# Tuning an antibody Fv against an IS3 family transposase

The target is an IS3 family transposase from Alphaproteobacteria.

Target sequence: MRFCFIEDNRRVYPVRLICAVLEVSASGYYAWRGRPESARVVADRDLTGRIRHVHADNRAVYGSPHVHAALCAQGQRVGVNRVACLMRHHGIQGRY

Starting Fv, numbered sequentially along each chain: VH: QVQLVQSGAEVAKPGTSVKLSCKASGYSFDYLAFQWVKQRPGQGLEWIGTILPKFDATGYAQKFQGKATLTADKSSKTVYMHLSSLASEDSAVYYCARYDYIDEEDYQYWGQGTSVTVSS VL: DIVMTQSHLSMSTSLGDPVSITCKASQDISIFVAWYQQKPGQSPRRLIYSASKRDIGVPDRFTGSGAGTDFTFTISSVQAEDLAVYYCQQDDKRPYTFGGGTKLEIK

Backbone model:
């Protein structure tokens, strides 16, 4: 949640000012953003693929809370905020 | 060009509260960020907290949790700091500062400061 | 809380001479330090942010450097209008603490 919020809003505010209203350090955000491509990209790619599969299997109706619940029912250990962040980043939306 | 105007000096009794204001001029109040800084006479600077009016989001130094409350009023382009349960250690000059973030450049402007005096 | 230590409470220098003010953080804060100038009776003014970036309108004689825990602020040729108290501030992790300040005086 917090790092994704920063990522989404860094064009509007300097990162350090967004960090001021969150419980994160600026250095922590940049370390998260710059993690080795093999570690972060592989994990994000795998999770994004699973998100797309769950979303497609449910006729693209599920928003991030329902996608997260379905992933947890499949045995995935992932936070709801991480799922929401990846869905926003990749343009994966639910319907009402 | 004046970018930020703070309210006038306050004299208050112990145990009461005051509400300081910081009025921004110019464009796009929602995209500004604000912070407040305390300076007691002859002392250094202390960061109090930050407010992002777009999200109505605040962050405070733990020392000022419960003492200071930051709010924003978009219609008047004004940020407020409410100081509660005033004591002698709250006597200080309080500065607000604004940040304009334009095209990845960070511009900072300060208000003139508001003196708060807590006396019997 | 991250402690920012400025080792000198005051420094004396001559007009035209260089001066450097140091600041040490109690932990690694990457480049997230700013330098402020406060002249008597005035509001603080940020001169440097992100360790080395000058704020708008700040003369070239003001520079900053450092990363991690050790930071330096330099005035390459001191002018009469540079008489002030100088503060470092970390803005890596809240609370965004200031150093105790260094008063610059001219002999």
């Amino acid at each position: 949640m917090r790092f994704c919020f920063i990522e989404d809003n860094r064009r509007v505010y300097p990162v350090r000012l967004i960090c001021a209203v969150l419980e994160v350090s600026a250095s922590g955000y940049y370390a998260w953003r710059g993690r080795p491509e093999s570690a972060r990209v592989v994990a994000d790619r795998d999770l994004t693929g699973r998100i797309r599969h769950v979303h497609a299997d449910n006729r693209a109706v599920y928003g991030s809370p329902h996608v997260h619940a379905a992933l947890c029912a499949q045995g995935q250990r992932v936070g709801v905020n991480r799922v929401a962040c990846l869905m926003r980043h990749h343009g994966i939306q639910g319907r009402y | 060009q004046v970018q930020l105007v703070q309210s006038g000096a306050e004299v208050a009794k112990p145990g009461t509260s005051v509400k300081l204001s910081c009025k921004a001029s110019g464009y796009s109040f929602d995209y500004l960020a604000f912070q407040w800084v305390k300076q007691r006479p002859g002392q250094g600077l202390e960061w109090i907290g930050t407010i992002l009016p777009k999200f109505d989001a605040t962050g405070y130094a733990q020392k000022f949790q419960g003492k200071a409350t930051l709010t924003a009023d978009k219609s008047s382009k004004t940020v407020y700091m409410h100081l509660s349960s005033l004591a002698s250690e709250d006597s200080a000059v309080y500065y607000c500062a604004r940040y304009d973030y334009i095209d990845e450049e960070d511009y900072q402007y300060w208000g003139q400061g508001t003196s708060v005096t807590v006396s019997s | 809380d991250i402690v920012m230590t400025q080792s000198h409470l005051s420094m004396s220098t001559s007009l035209g001479d260089p001066v450097s003010i140091t600041c040490k953080a109690s932990q690694d804060i990457s480049i997230f330090v700013a330098w402020y100038q406060q002249k008597p009776g005035q509001s603080p003014r940020r001169l440097i942010y992100s360790a080395s970036k000058r704020d708008i309108g700040v003369p070239d004689r003001f520079t900053g450097s450092g990363a991690g825990t050790d930071f330096t602020f330099t005035i390459s040729s001191v002018q009469a209008e540079d008489l002030a108290v100088y503060y470092c501030q970390q803005d890596d992790k809240r609370p965004y603490t200031f150093g105790g300040g260094t008063k610059l005086e001219i002999k």

Every structure and effect described here comes from comparing computed predictions, and none is measured.

## Mutant 1

Light Y49, in the framework, only grazes target R16. Is the Y49R mutant going to bind worse?

Result: No, it is predicted to bind better and becomes the parent sequence for further substitutions. The arginine makes no steady contact, and light Y96 loses a hydrogen bond to the backbone of target R16, so the contacts do not explain the gain.

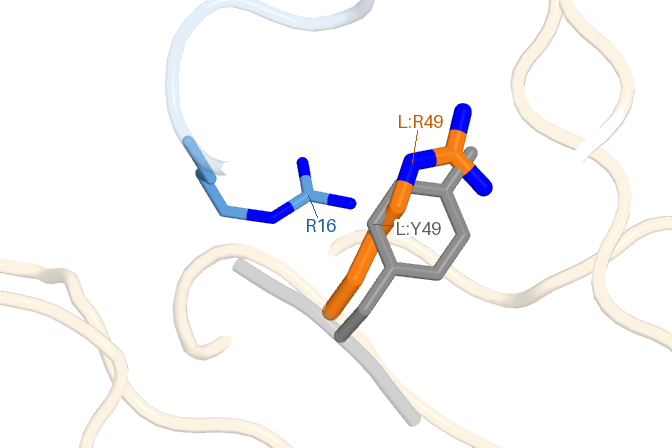
Light Y49R near target R16, with the old side chain gray, the new one orange and the target blue. Here and below, any dashes link polar atoms that lie close in one sampled model; the text counts only contacts that most of the models share.

## Mutant 2

Light F32, in CDR-L1, rests against target A26, S27 and Y30. What would you expect from F32D?

Result: Expect much weaker binding, so the parent sequence stays. The mutant cannot be placed confidently on the target. A small, charged aspartate probably cannot replace the ring's broad packing surface.

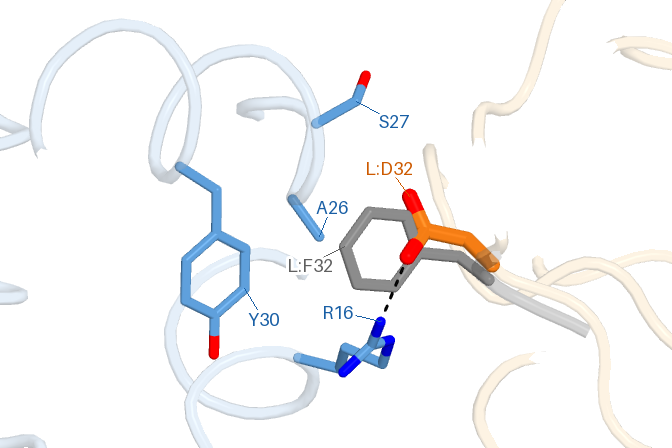
Light F32D with target R16, A26, S27 and Y30.

## Mutant 3

Heavy P53, in CDR-H2, hardly reaches target Y13. Does P53I undermine what the parent sequence does well?

Result: No, predicted binding improves, and P53I is kept. Heavy I53 and K54 gain backbone hydrogen bonds to target Y13, while heavy D30 loses its own. Removing proline frees a backbone NH and may let the loop settle around the tyrosine.

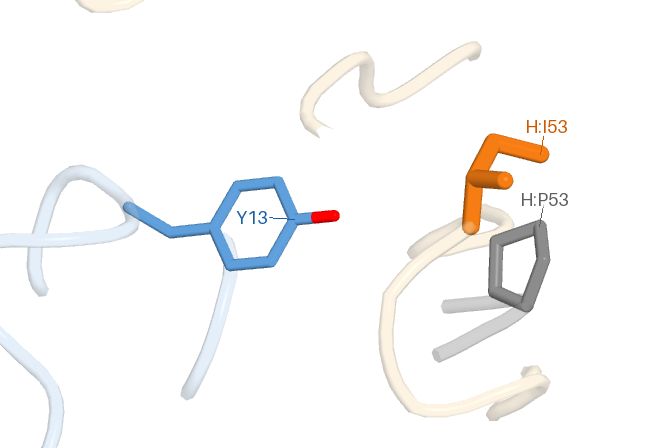
Heavy P53I with target Y13.

## Mutant 4

Heavy Y101, in CDR-H3, lies along target R11, V12, Y13 and P14. Does Y101F make the association less stable?

Result: No, predicted stability is about the same, and the parent sequence stays. Phenylalanine covers the same residues, suggesting that the hydroxyl adds little.

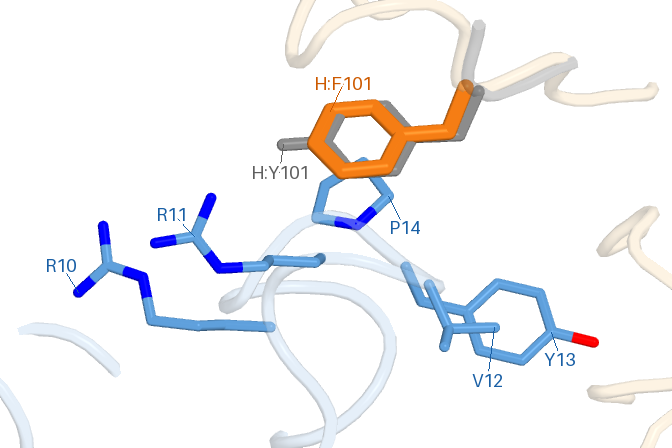
Heavy Y101F with target R10 through P14.

## Mutant 5

Light K93, in CDR-L3, touches target S25. Would you estimate that K93Y strengthens, weakens or preserves binding?

Result: It strengthens predicted binding and is carried forward. Tyrosine spans target E23, V24 and S25, while heavy W47 and light R94 gain packing against target A20 and heavy T50 loses it. The ring's wider coverage of the target loop probably helps.

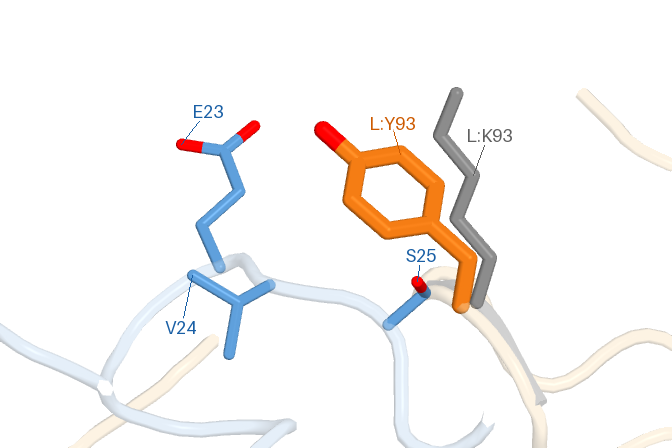
Light K93Y with target E23, V24 and S25.

## Mutant 6

Heavy D30, in CDR-H1, brushes target Y13, and heavy Y99, in CDR-H3, leans on target L17. How does binding shift, if at all, with D30E plus Y99H?

Result: Predicted binding shifts upward, and both join the parent sequence. Heavy E30 forms a backbone hydrogen bond to target Y13. Heavy H99 still meets target L17, now alongside heavy Q35 and T50, and T50 regains target A20. The smaller histidine may let its neighbors close in, but neither substitution can be credited alone.

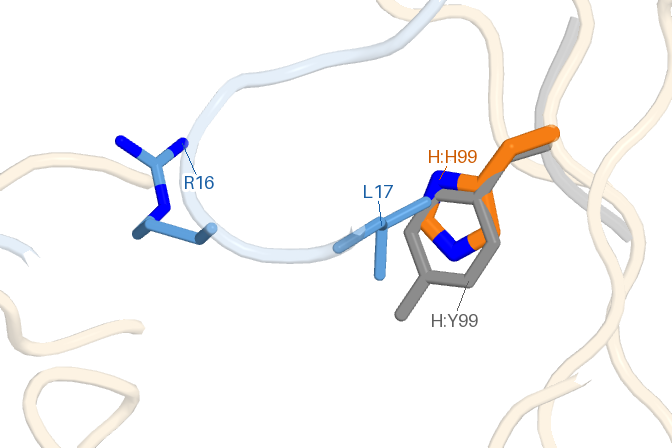
Heavy Y99H with target R16 and L17.

## Mutant 7

Heavy Y31, in CDR-H1, skims target V12 and Y13. Is the Y31K mutant going to bind worse?

Result: No, it is predicted to bind about equally, and the parent sequence stays. Lysine makes equally faint contact, suggesting a peripheral position.

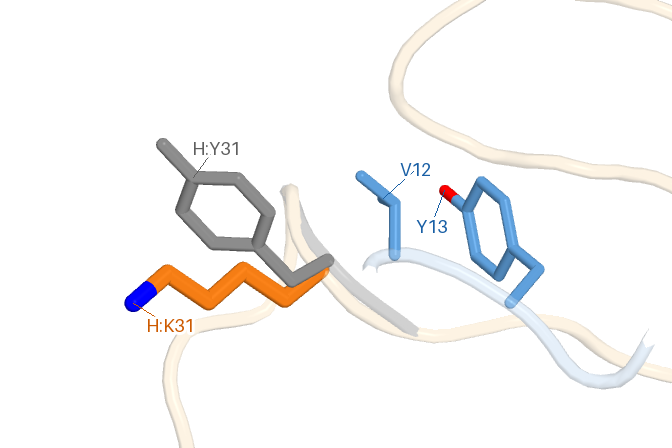
Heavy Y31K with target V12 and Y13.

## Mutant 8

In CDR-L3, light D92 hydrogen-bonds to target A26 and S27, and light Y96 to the backbone of target R16 and A20. What would you expect from D92R with Y96N?

Result: Expect far weaker binding, and neither is kept. No reliable binding arrangement emerges. Reversing a charge and removing a ring could each disrupt these bonds, and this mutant cannot separate the effects.

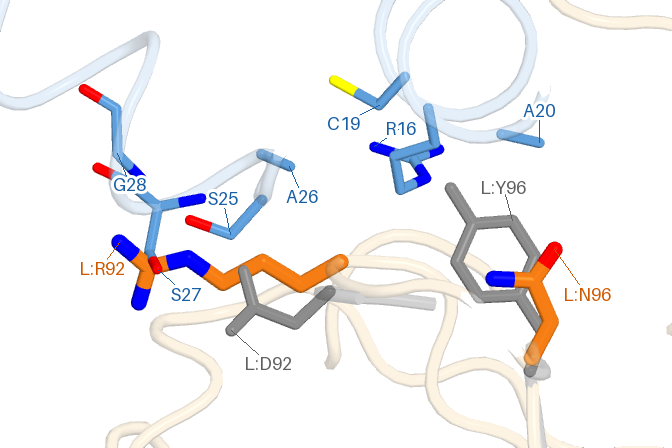
Light D92R and Y96N, laid onto the parent sequence's pose, with target R16, A20, A26 and S27.

## Mutant 9

Heavy T50, in CDR-H2, sits against target L17 and A20. Does T50F undermine the existing fit?

Result: Yes, predicted binding falls sharply, so threonine stays. The ring contacts target A20 and V21, while heavy W47 loses target A20 and heavy L52 loses target I18. Its bulk probably pushes these neighbors off the helix.

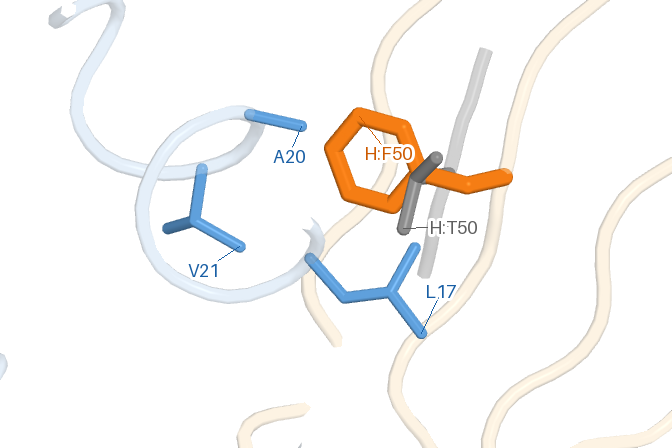
Heavy T50F with target L17, A20 and V21.

## Mutant 10

Heavy L52, in CDR-H2, nestles among target Y13, L17, I18 and V21. Does L52V make the association less stable?

Result: Yes, the modelled association is less stable, so leucine stays. Valine misses target L17 and I18, and heavy L32 and I53 lose backbone hydrogen bonds to target Y13. It seems too short to fill this hydrophobic patch.

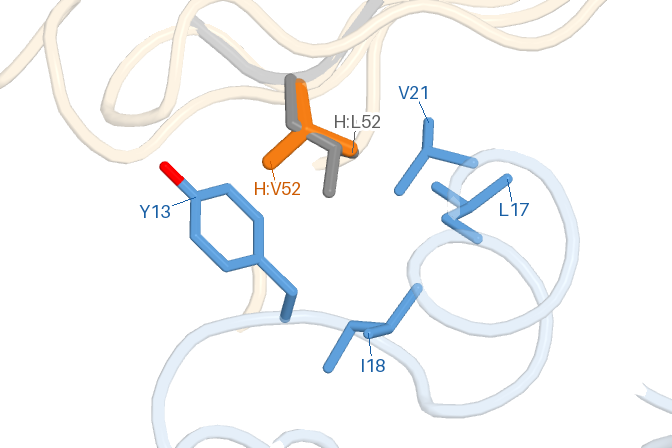
Heavy L52V with target Y13, L17, I18 and V21.

## Mutant 11

Heavy E30 hydrogen-bonds to target Y13, and heavy Y31 grazes target V12 and Y13. Do E30L and Y31L together strengthen, weaken or preserve binding?

Result: They preserve predicted binding and are not adopted. Heavy L30 keeps the hydrogen bond, plausibly because it uses the backbone, and heavy L31 remains marginal.

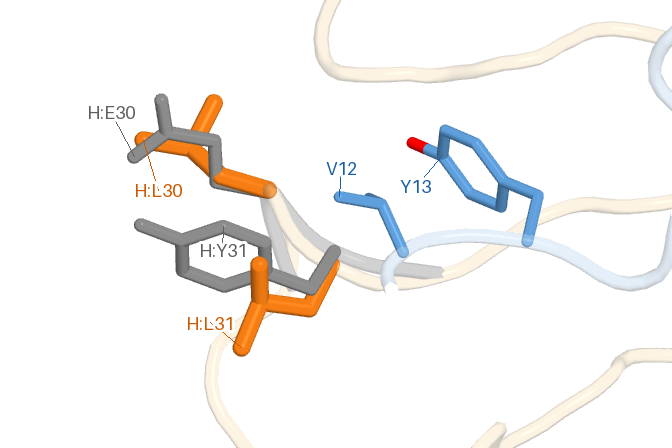
Heavy E30L and Y31L with target V12 and Y13.

## Mutant 12

Heavy Y101 still covers target R11 through P14. How does binding shift, if at all, with Y101F in the current parent sequence?

Result: Predicted binding hardly shifts, and tyrosine stays. The packing is again unchanged, pointing to the ring as the useful part.

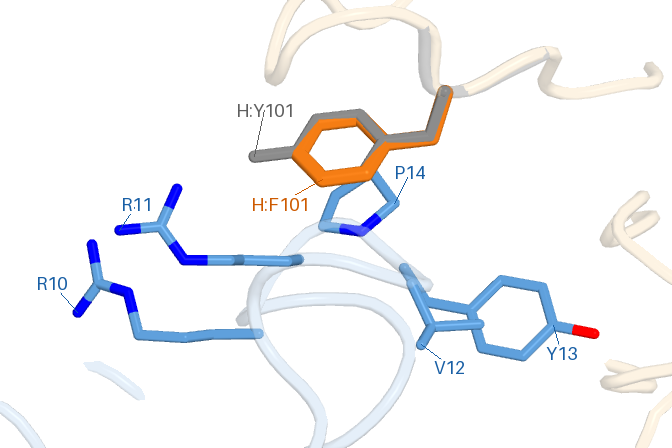
Heavy Y101F with target R10 through P14.

## Mutant 13

Heavy Y31 has only glancing contact with target V12 and Y13. Is the Y31F mutant going to bind worse?

Result: No, computed binding is about equal, and the parent sequence stays. Phenylalanine is just as loosely engaged, so the hydroxyl appears dispensable.

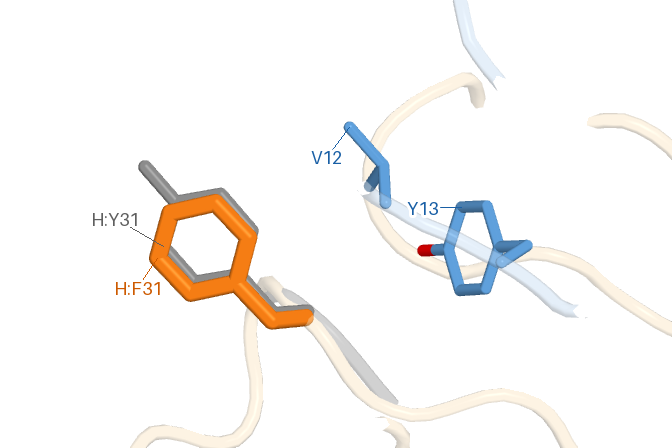
Heavy Y31F with target V12 and Y13.

## Mutant 14

Heavy K54, in CDR-H2, meets target Y13 through packing and a backbone hydrogen bond. What would you expect from K54L?

Result: Expect roughly unchanged binding, and lysine stays. Leucine keeps both interactions, although heavy E30 loses its bond to target Y13. The positive charge seems unnecessary.

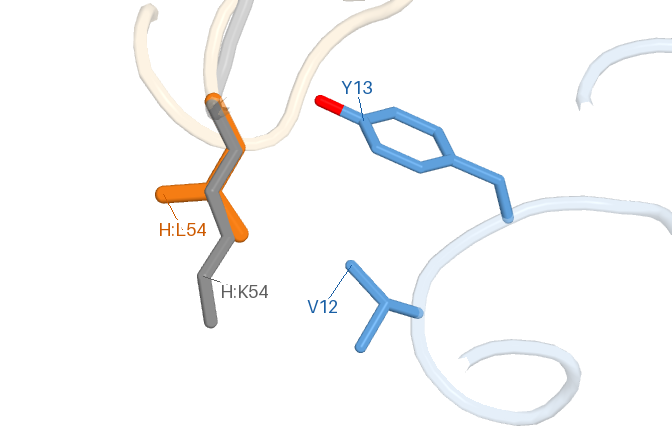
Heavy K54L with target V12 and Y13.

## Mutant 15

Heavy A57, in CDR-H2, touches target V21. Does A57F undermine what the parent sequence does well?

Result: No, it keeps pace in the prediction but is not adopted. The ring also reaches target F5, so there seems to be room here, though the added contact brings no clear benefit.

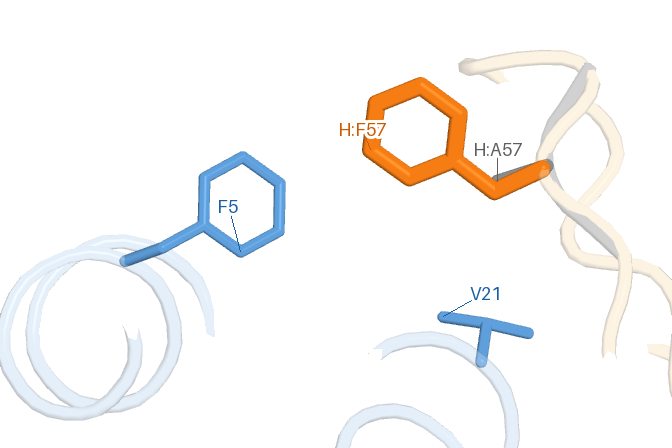
Heavy A57F with target F5 and V21.

## Mutant 16

In CDR-H1, heavy Y31 brushes target V12 and Y13, and heavy A33 rests on target Y13. Do Y31F and A33P together make the association less stable?

Result: Yes, predicted stability drops steeply, and neither is kept. Heavy F31 now packs against target V12 and heavy P33 adds target L17, but heavy L32 loses its backbone bond to target Y13 and heavy T50 loses target L17 and A20. Since Y31F alone is neutral, proline is the likely cause, perhaps by distorting the backbone.

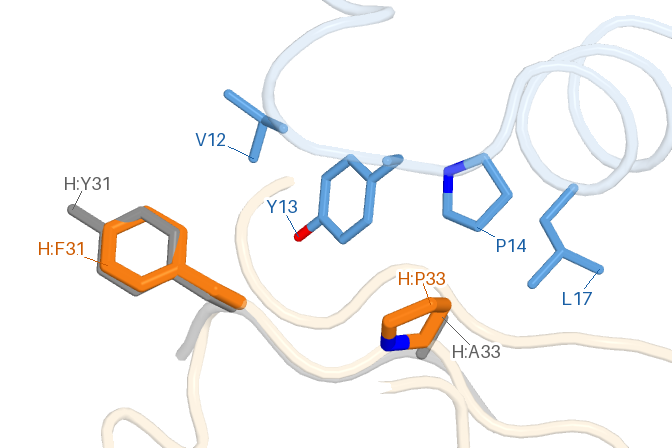
Heavy Y31F and A33P with target V12, Y13, P14 and L17.

## Mutant 17

Light D92 hydrogen-bonds to the backbone of target A26 and S27, and to the S27 side chain. Does D92R alone strengthen, weaken or preserve binding?

Result: It greatly weakens predicted binding, so aspartate stays. Arginine still contacts target S27 but loses the backbone bonds. Aspartate probably caps the start of this helix by accepting bonds from exposed NH groups, which an arginine side chain cannot do.

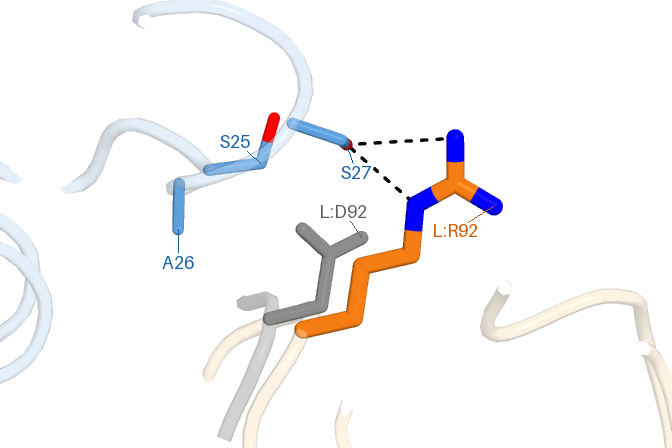
Light D92R with target S25, A26 and S27.

## Mutant 18

Light Y93 covers target E23 through S25, while light R94 hydrogen-bonds to the backbone of target A20 and forms a salt bridge with target E23. How does binding shift, if at all, with Y93R plus R94K?

Result: Predicted binding shifts downward, and neither is kept. Light R93 touches only target S25, and light K94 keeps the salt bridge but loses target A20. Either loss could be responsible.

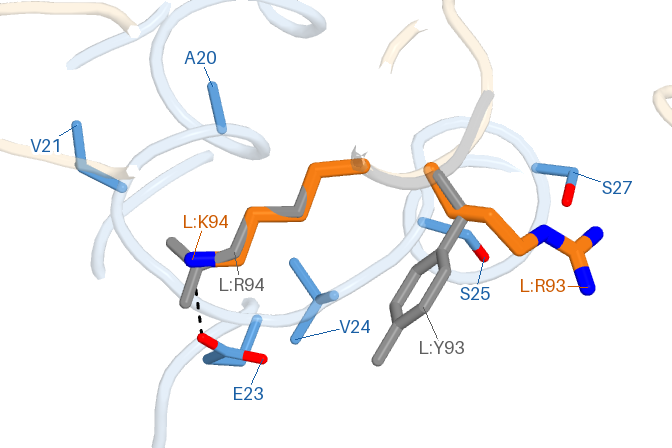
Light Y93R and R94K with target A20, E23, V24 and S25.

## What this target wants

The best design is mutant 6, which is predicted to bind far better than the starting Fv. It carries heavy D30E, P53I and Y99H with light Y49R and K93Y.

Final sequence: VH: QVQLVQSGAEVAKPGTSVKLSCKASGYSFEYLAFQWVKQRPGQGLEWIGTILIKFDATGYAQKFQGKATLTADKSSKTVYMHLSSLASEDSAVYYCARHDYIDEEDYQYWGQGTSVTVSS VL: DIVMTQSHLSMSTSLGDPVSITCKASQDISIFVAWYQQKPGQSPRRLIRSASKRDIGVPDRFTGSGAGTDFTFTISSVQAEDLAVYYCQQDDYRPYTFGGGTKLEIK

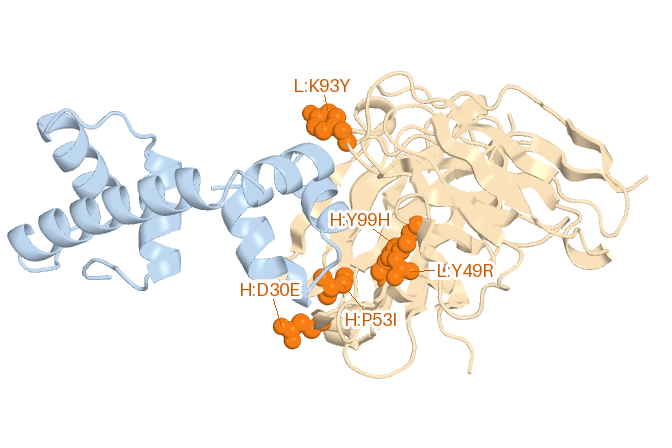
The final complex, with the target pale blue, the binder pale orange and the substituted side chains as orange spheres.

On the heavy chain, the predictions favor backbone hydrogen bonds from CDR-H1 and CDR-H2 to target Y13, and close packing along the target helix from L17 to V21. That suggests a small residue at heavy 50 and leucine's reach at heavy 52. Tyrosine or phenylalanine serves at heavy 101, while heavy 31, 54 and 57 appear tolerant.

On the light chain, they favor an aromatic ring at 32, aspartate at 92 for target A26 and S27, and tyrosine at 93 across the target loop. Light R94 and Y96 look worth keeping, though neither is changed alone, as does the untested light D91, which forms a salt bridge with target R16.

The predictions disfavor proline at heavy 53 and probably 33, a bulky ring at heavy 50, a shorter side chain at heavy 52, aspartate at light 32 and charge reversal at light 92.